# Side-chain replacements in a minibinder against a bacterial nucleotidyltransferase

Target, a bacterial nucleotidyltransferase: MMAHSRAASKEEVLRILRESLPDLSRRYGVARCALYGSFSRGEPGPESDVDVLVELTRPLGLEFVDLVYDLEQRLGRRVEVITFDTLQSRLKHRRYREVAEDIERTLIDVKATAG

Starting binder: PSLEEVVREMTDDPKLREKGLKLVRKIDRLLEENGIEPKSIVRKLIQFLFNPELEFYDKAIEQLEKSKDKHKAVYLEIIEDMKDFMKDVLAAMQ

All structures were computed, and every binding outcome was judged from those models rather than measured.

## The binder's fourth helix

Trial 1 made the replacement Q63→K, under which predicted binding was far worse than for the starting design, the first incumbent. The binder's Q63 had hydrogen-bonded to the backbone of target L60 and L62 while resting against L62. The lysine variant could not be placed reliably on the target. A neutral amide can both donate and accept hydrogen bonds, whereas lysine only donates, and its charge may have been costly beside these leucines.

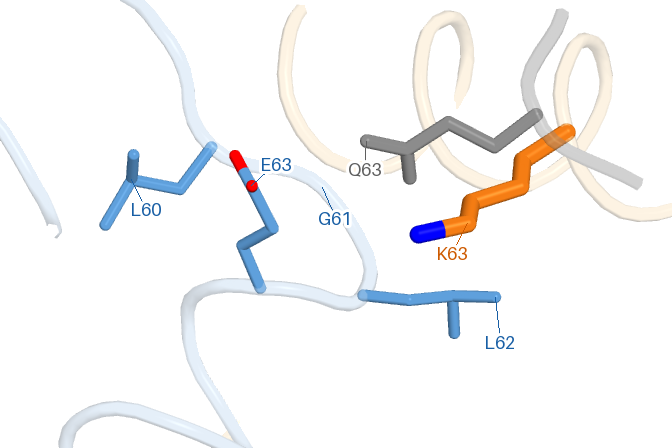
Q63→K near target L60, G61, L62 and E63, with the old side chain gray, the new one orange and target residues blue. Here and below, any dashes link polar atoms that lie close in one sampled model; the text goes by what most predictions agree on, which may be fewer bonds.

In trial 2, Q63→M lowered predicted affinity, and the binding mode was again uncertain. Methionine could in principle cover target L62, but it cannot reproduce the amide's hydrogen bonds. Both results suggested that this position needed a neutral polar group to meet the target's backbone.

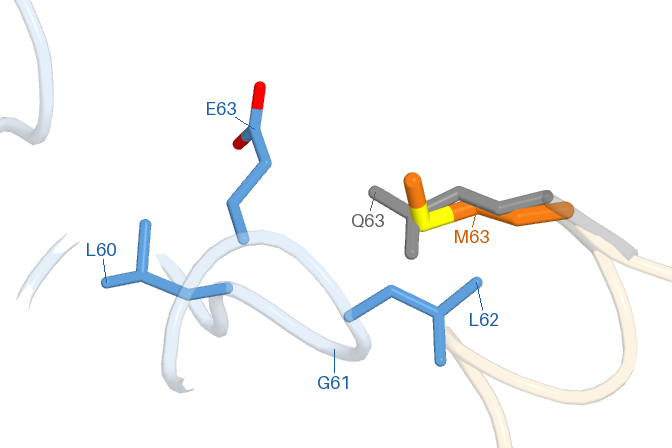
Q63→M beside target residues L60 through E63.

With F56→V in trial 3, the binder was predicted to bind far less readily. Its phenylalanine had lain against target L56, P59 and F64, a nonpolar cluster suited to a broad aromatic ring. The variant had no dependable modelled orientation, probably because valine was too small to fill that space.

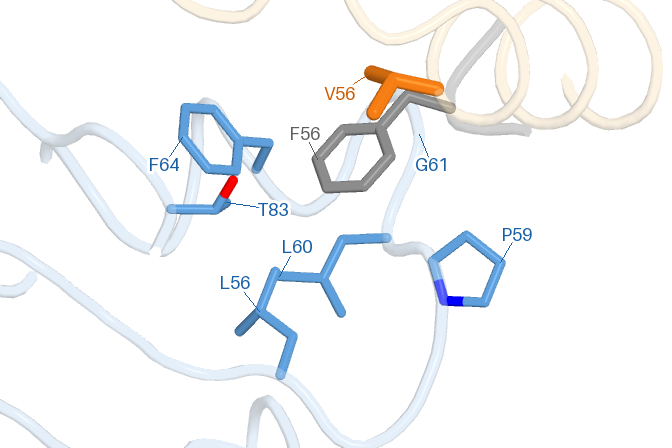
F56→V among target L56, P59, L60, G61, F64 and T83.

The effect of L64→Q in trial 4 was negligible, with predicted engagement comparable to the incumbent's. The binder's leucine had packed against target L62, which the glutamine only grazed. That hydrophobic contact appeared to contribute little, and the starting design was kept.

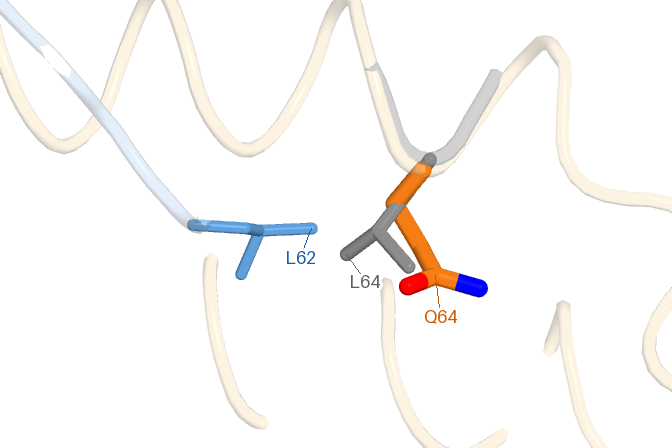
L64→Q next to target L62.

## The binder's central loop and first helix

In trial 5, predicted engagement by the P52→D variant intensified greatly. Proline, in the loop between the binder's third and fourth helices, had simply leaned on target T86. Aspartate kept that contact and added a backbone hydrogen bond to T86, a hydrogen bond to S89 and a salt bridge with R90. A carboxylate suits neighboring hydroxyl and guanidinium groups, and removing proline also frees a backbone NH, so both features may have helped.

Elsewhere, the binder's F56 reached target T83 and its K59 reached target L60. Its Q63 gave up the hydrogen bond to L60, which was evidently dispensable here. This variant became the incumbent.

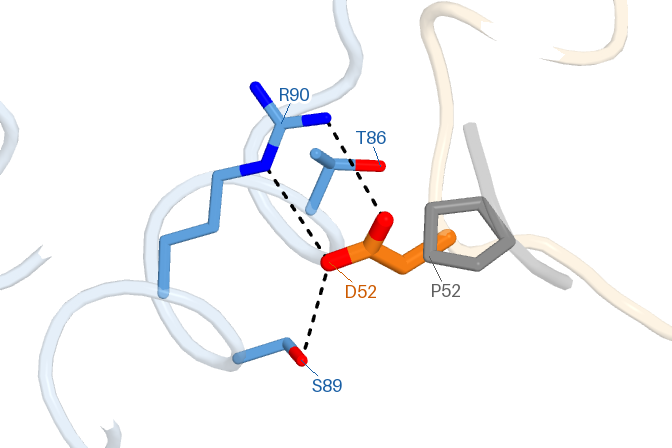
P52→D facing target T86, S89 and R90.

Under M10→V and F50→K, introduced together in trial 6, predicted binding was better. Position 10, in the binder's first helix, made a backbone hydrogen bond to target Y96 with either side chain. At the end of the third helix, lysine exchanged the phenylalanine's packing on target E80 for a salt bridge, retaining the backbone hydrogen bond to R90. The opposite charges were a natural match, but the gain could not be assigned to either replacement alone. Both were carried forward.

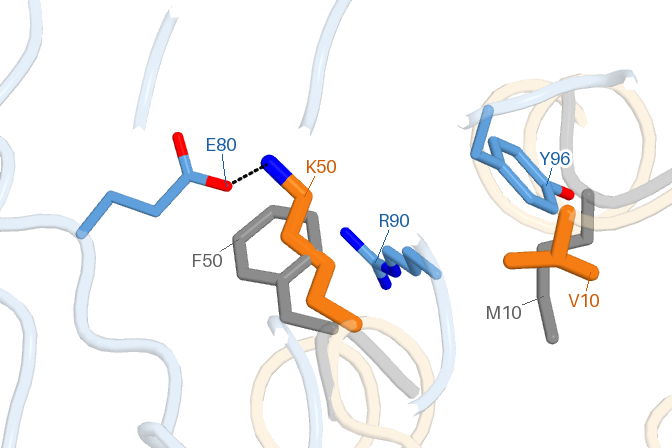
F50→K and M10→V with target E80, R90 and Y96.

In trial 7, D52→E reduced predicted affinity. Glutamate preserved the hydrogen bonds to target T86 and S89 and the salt bridge with R90, but no longer packed against T86 or S89. The extra methylene apparently spoiled a close fit despite the unchanged charge, and aspartate stayed.

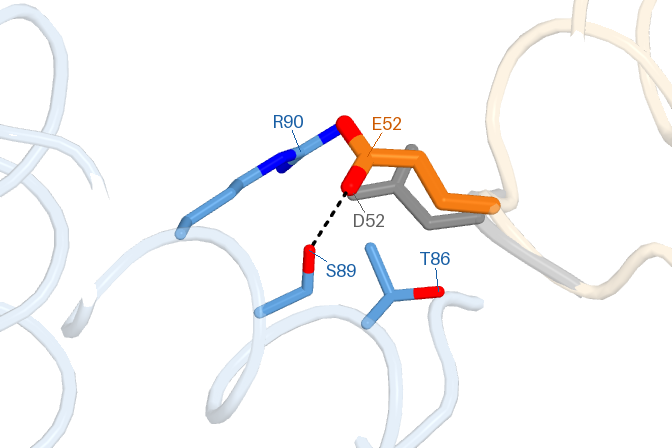
D52→E alongside target T86, S89 and R90.

With P1→Q in trial 8, the binder was expected to bind much as before. The N-terminal proline had made no lasting contact with the target, and glutamine merely brushed target E80. The terminus seemed peripheral, and the replacement was not retained.

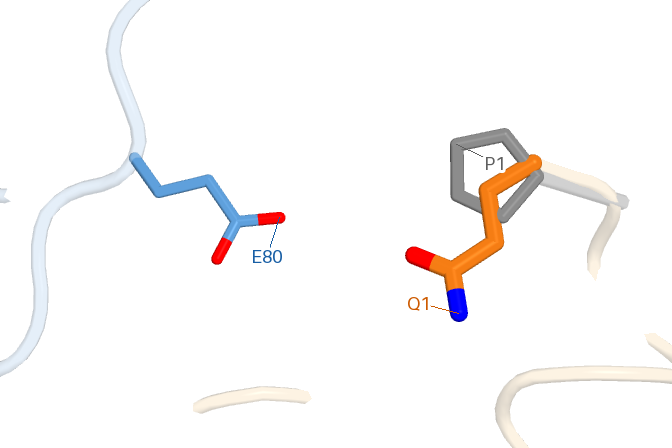
P1→Q in the vicinity of target E80.

## The binder's third helix and its surroundings

The effect of Q47→I in trial 9 was an improvement in predicted engagement. In the incumbent, this third-helix glutamine had packed on F64 and V68 of a target helix. Isoleucine covered both and also V65. A branched hydrocarbon probably suited this nonpolar face better than an amide, which must shed water to lie against it. The variant became the incumbent.

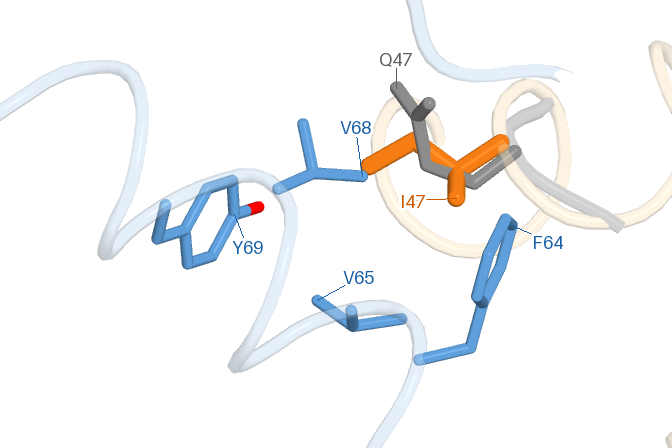
Q47→I against target F64, V65, V68 and Y69.

In trial 10, predicted engagement by the variant carrying R43→I and A60→V waned sharply. The binder's R43 had formed a salt bridge with target E72, hydrogen-bonded to the V79 backbone and packed on R78 despite their like charges. Isoleucine held no stable contact there. In the fourth helix, the binder's A60 had nestled against target G61 and L62, whereas valine met F64 and V65 in an altered binding orientation. Loss of the arginine's polar contacts, crowding by valine, or both could have been responsible. Neither replacement was kept.

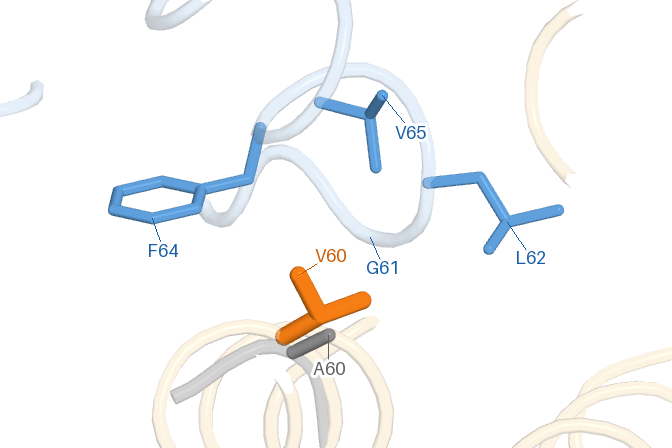
A60→V near target G61, L62, F64 and V65, with the old binder superposed on the new pose.

## Contacts near target S89, E80 and V65

Under L90→S in trial 11, predicted binding was worse. This leucine, in the binder's fifth helix, had only skimmed target S89, and serine made no persistent contact. The binder's D52 also stopped packing against S89. So faint a direct contact hardly explained the decline, and the leucine may instead have supported the binder's fold or its central loop.

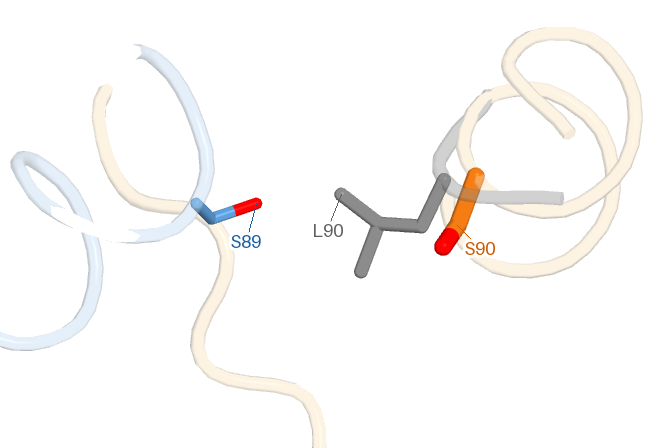
L90→S close to target S89.

Trial 12 repeated D52→E, now with I47 present, and the replacement again lowered predicted affinity. Glutamate kept the salt bridge with target R90 and packing on T86, but lost the T86 backbone hydrogen bond and all contact with S89. The binder's I47 gained target Y69, while its E9 and R17 drew away from target R95 and its E55 from target P59. The details differed from trial 7, but both models lacked aspartate's snug fit against S89.

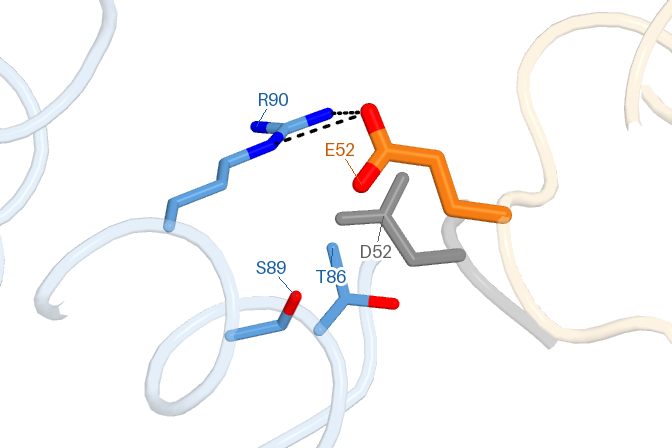
D52→E in the I47 background, with target T86, S89 and R90.

With K50→Q in trial 13, the binder was predicted to bind about as readily as the incumbent. Glutamine lost the salt bridge with target E80 and kept the backbone hydrogen bond to R90. The charge pair therefore seemed to add little, which argued against it as the source of the gain in trial 6. That gain might have come from removing the phenylalanine or from M10→V. Lysine was retained.

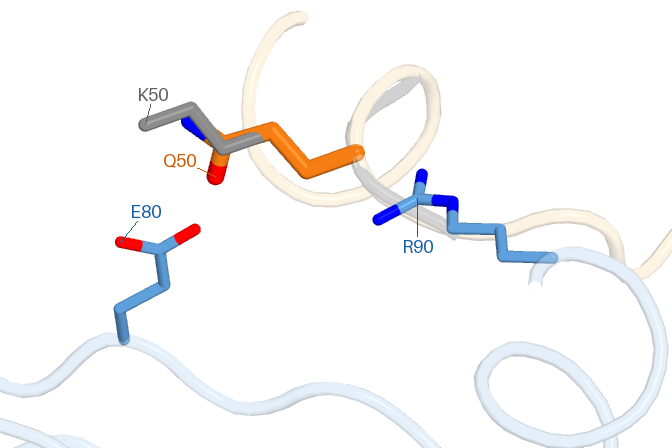
K50→Q near target E80 and R90.

The effect of K44→Y in trial 14 was about neutral for predicted engagement. The third-helix lysine had rested on target V65 and Y69, whereas tyrosine rested on L62 and V65. The binder's neighboring R43 lost its packing on target R78 and its hydrogen bond to V79. Either the new aromatic contact offset these losses or they mattered little, and the incumbent stood.

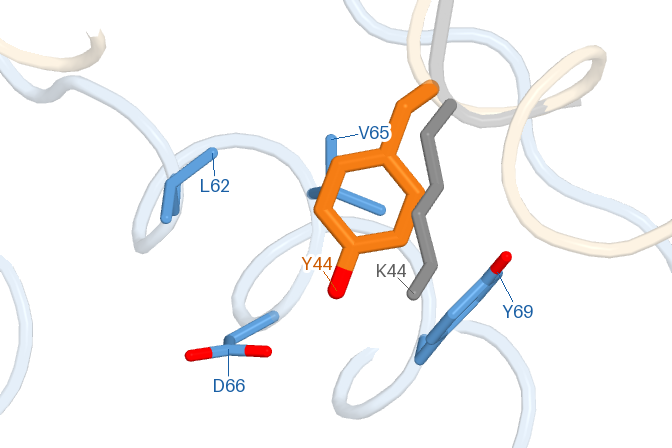
K44→Y amid target L62, V65, D66 and Y69.

In trial 15, predicted engagement by the F48→I variant weakened. The binder's phenylalanine had spanned target G61 and V65, but isoleucine reached only V65. The binder's K50 lost its backbone hydrogen bond to target R90, and its N51 lost both packing on target F64 and the hydrogen bond to the V81 backbone. Its Q63 regained the bond to target L60, which did not compensate. A flat ring can lie close over glycine, and this fit may have helped seat the adjoining loop. Phenylalanine was kept.

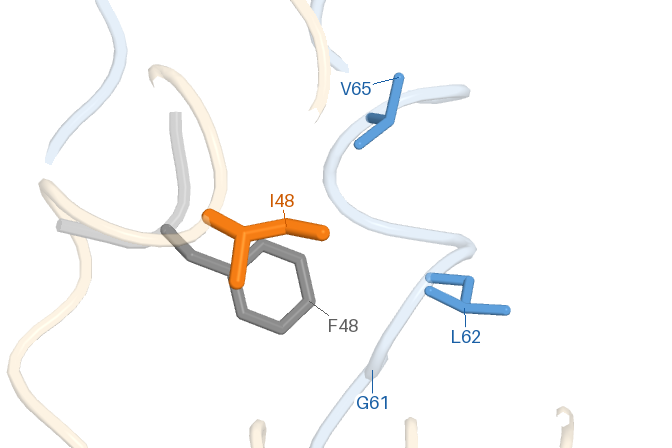
F48→I over target G61, L62 and V65.

Under D52→L in trial 16, predicted binding was worse. Leucine maintained the packing and backbone hydrogen bond with target T86 but lost S89 and the salt bridge with R90. The binder's F56 also parted from target L60. Leucine branches like aspartate but has no polar tip, so the site appeared to need the carboxylate as well as a compact shape.

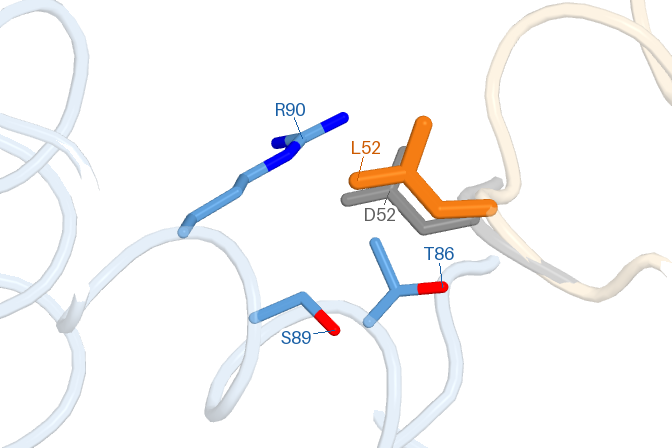
D52→L opposite target T86, S89 and R90.

## The interface as a whole

The best design was the incumbent from trial 9, carrying M10→V, Q47→I, F50→K and P52→D. Its interface was modelled with confidence, and its predicted binding was far better than that of the starting design.

Final binder: PSLEEVVREVTDDPKLREKGLKLVRKIDRLLEENGIEPKSIVRKLIIFLKNDELEFYDKAIEQLEKSKDKHKAVYLEIIEDMKDFMKDVLAAMQ

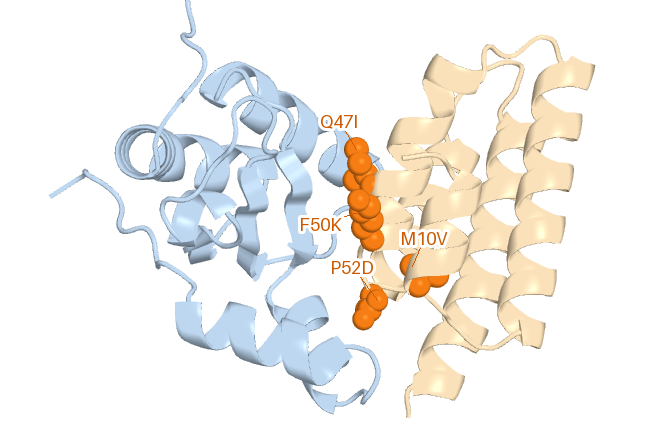
The final complex, with the target pale blue, the binder pale orange and side chains that differ from the start shown as orange spheres.

The predictions favored close coverage of the target's nonpolar surface from L56 to V68. On the binder, this meant a large aromatic at position 56, a flat ring at 48 over target G61, and a branched hydrophobic residue at 47. They also favored precisely fitted polar groups: glutamine at binder position 63 against the target's L62 backbone, and above all aspartate at 52 against target T86, S89 and R90. The binder's N51 hydrogen-bonded to target V81, T83 and T86 but was never varied. Binder positions 1, 44, 50 and 64 each tolerated a replacement.

The models disfavored lengthening the aspartate or making it nonpolar, exchanging F48 or F56 for smaller aliphatic residues, and placing lysine or methionine at 63. They also favored keeping the binder's L90, despite its minimal contact, and its R43 and A60, although those were tested only as a pair.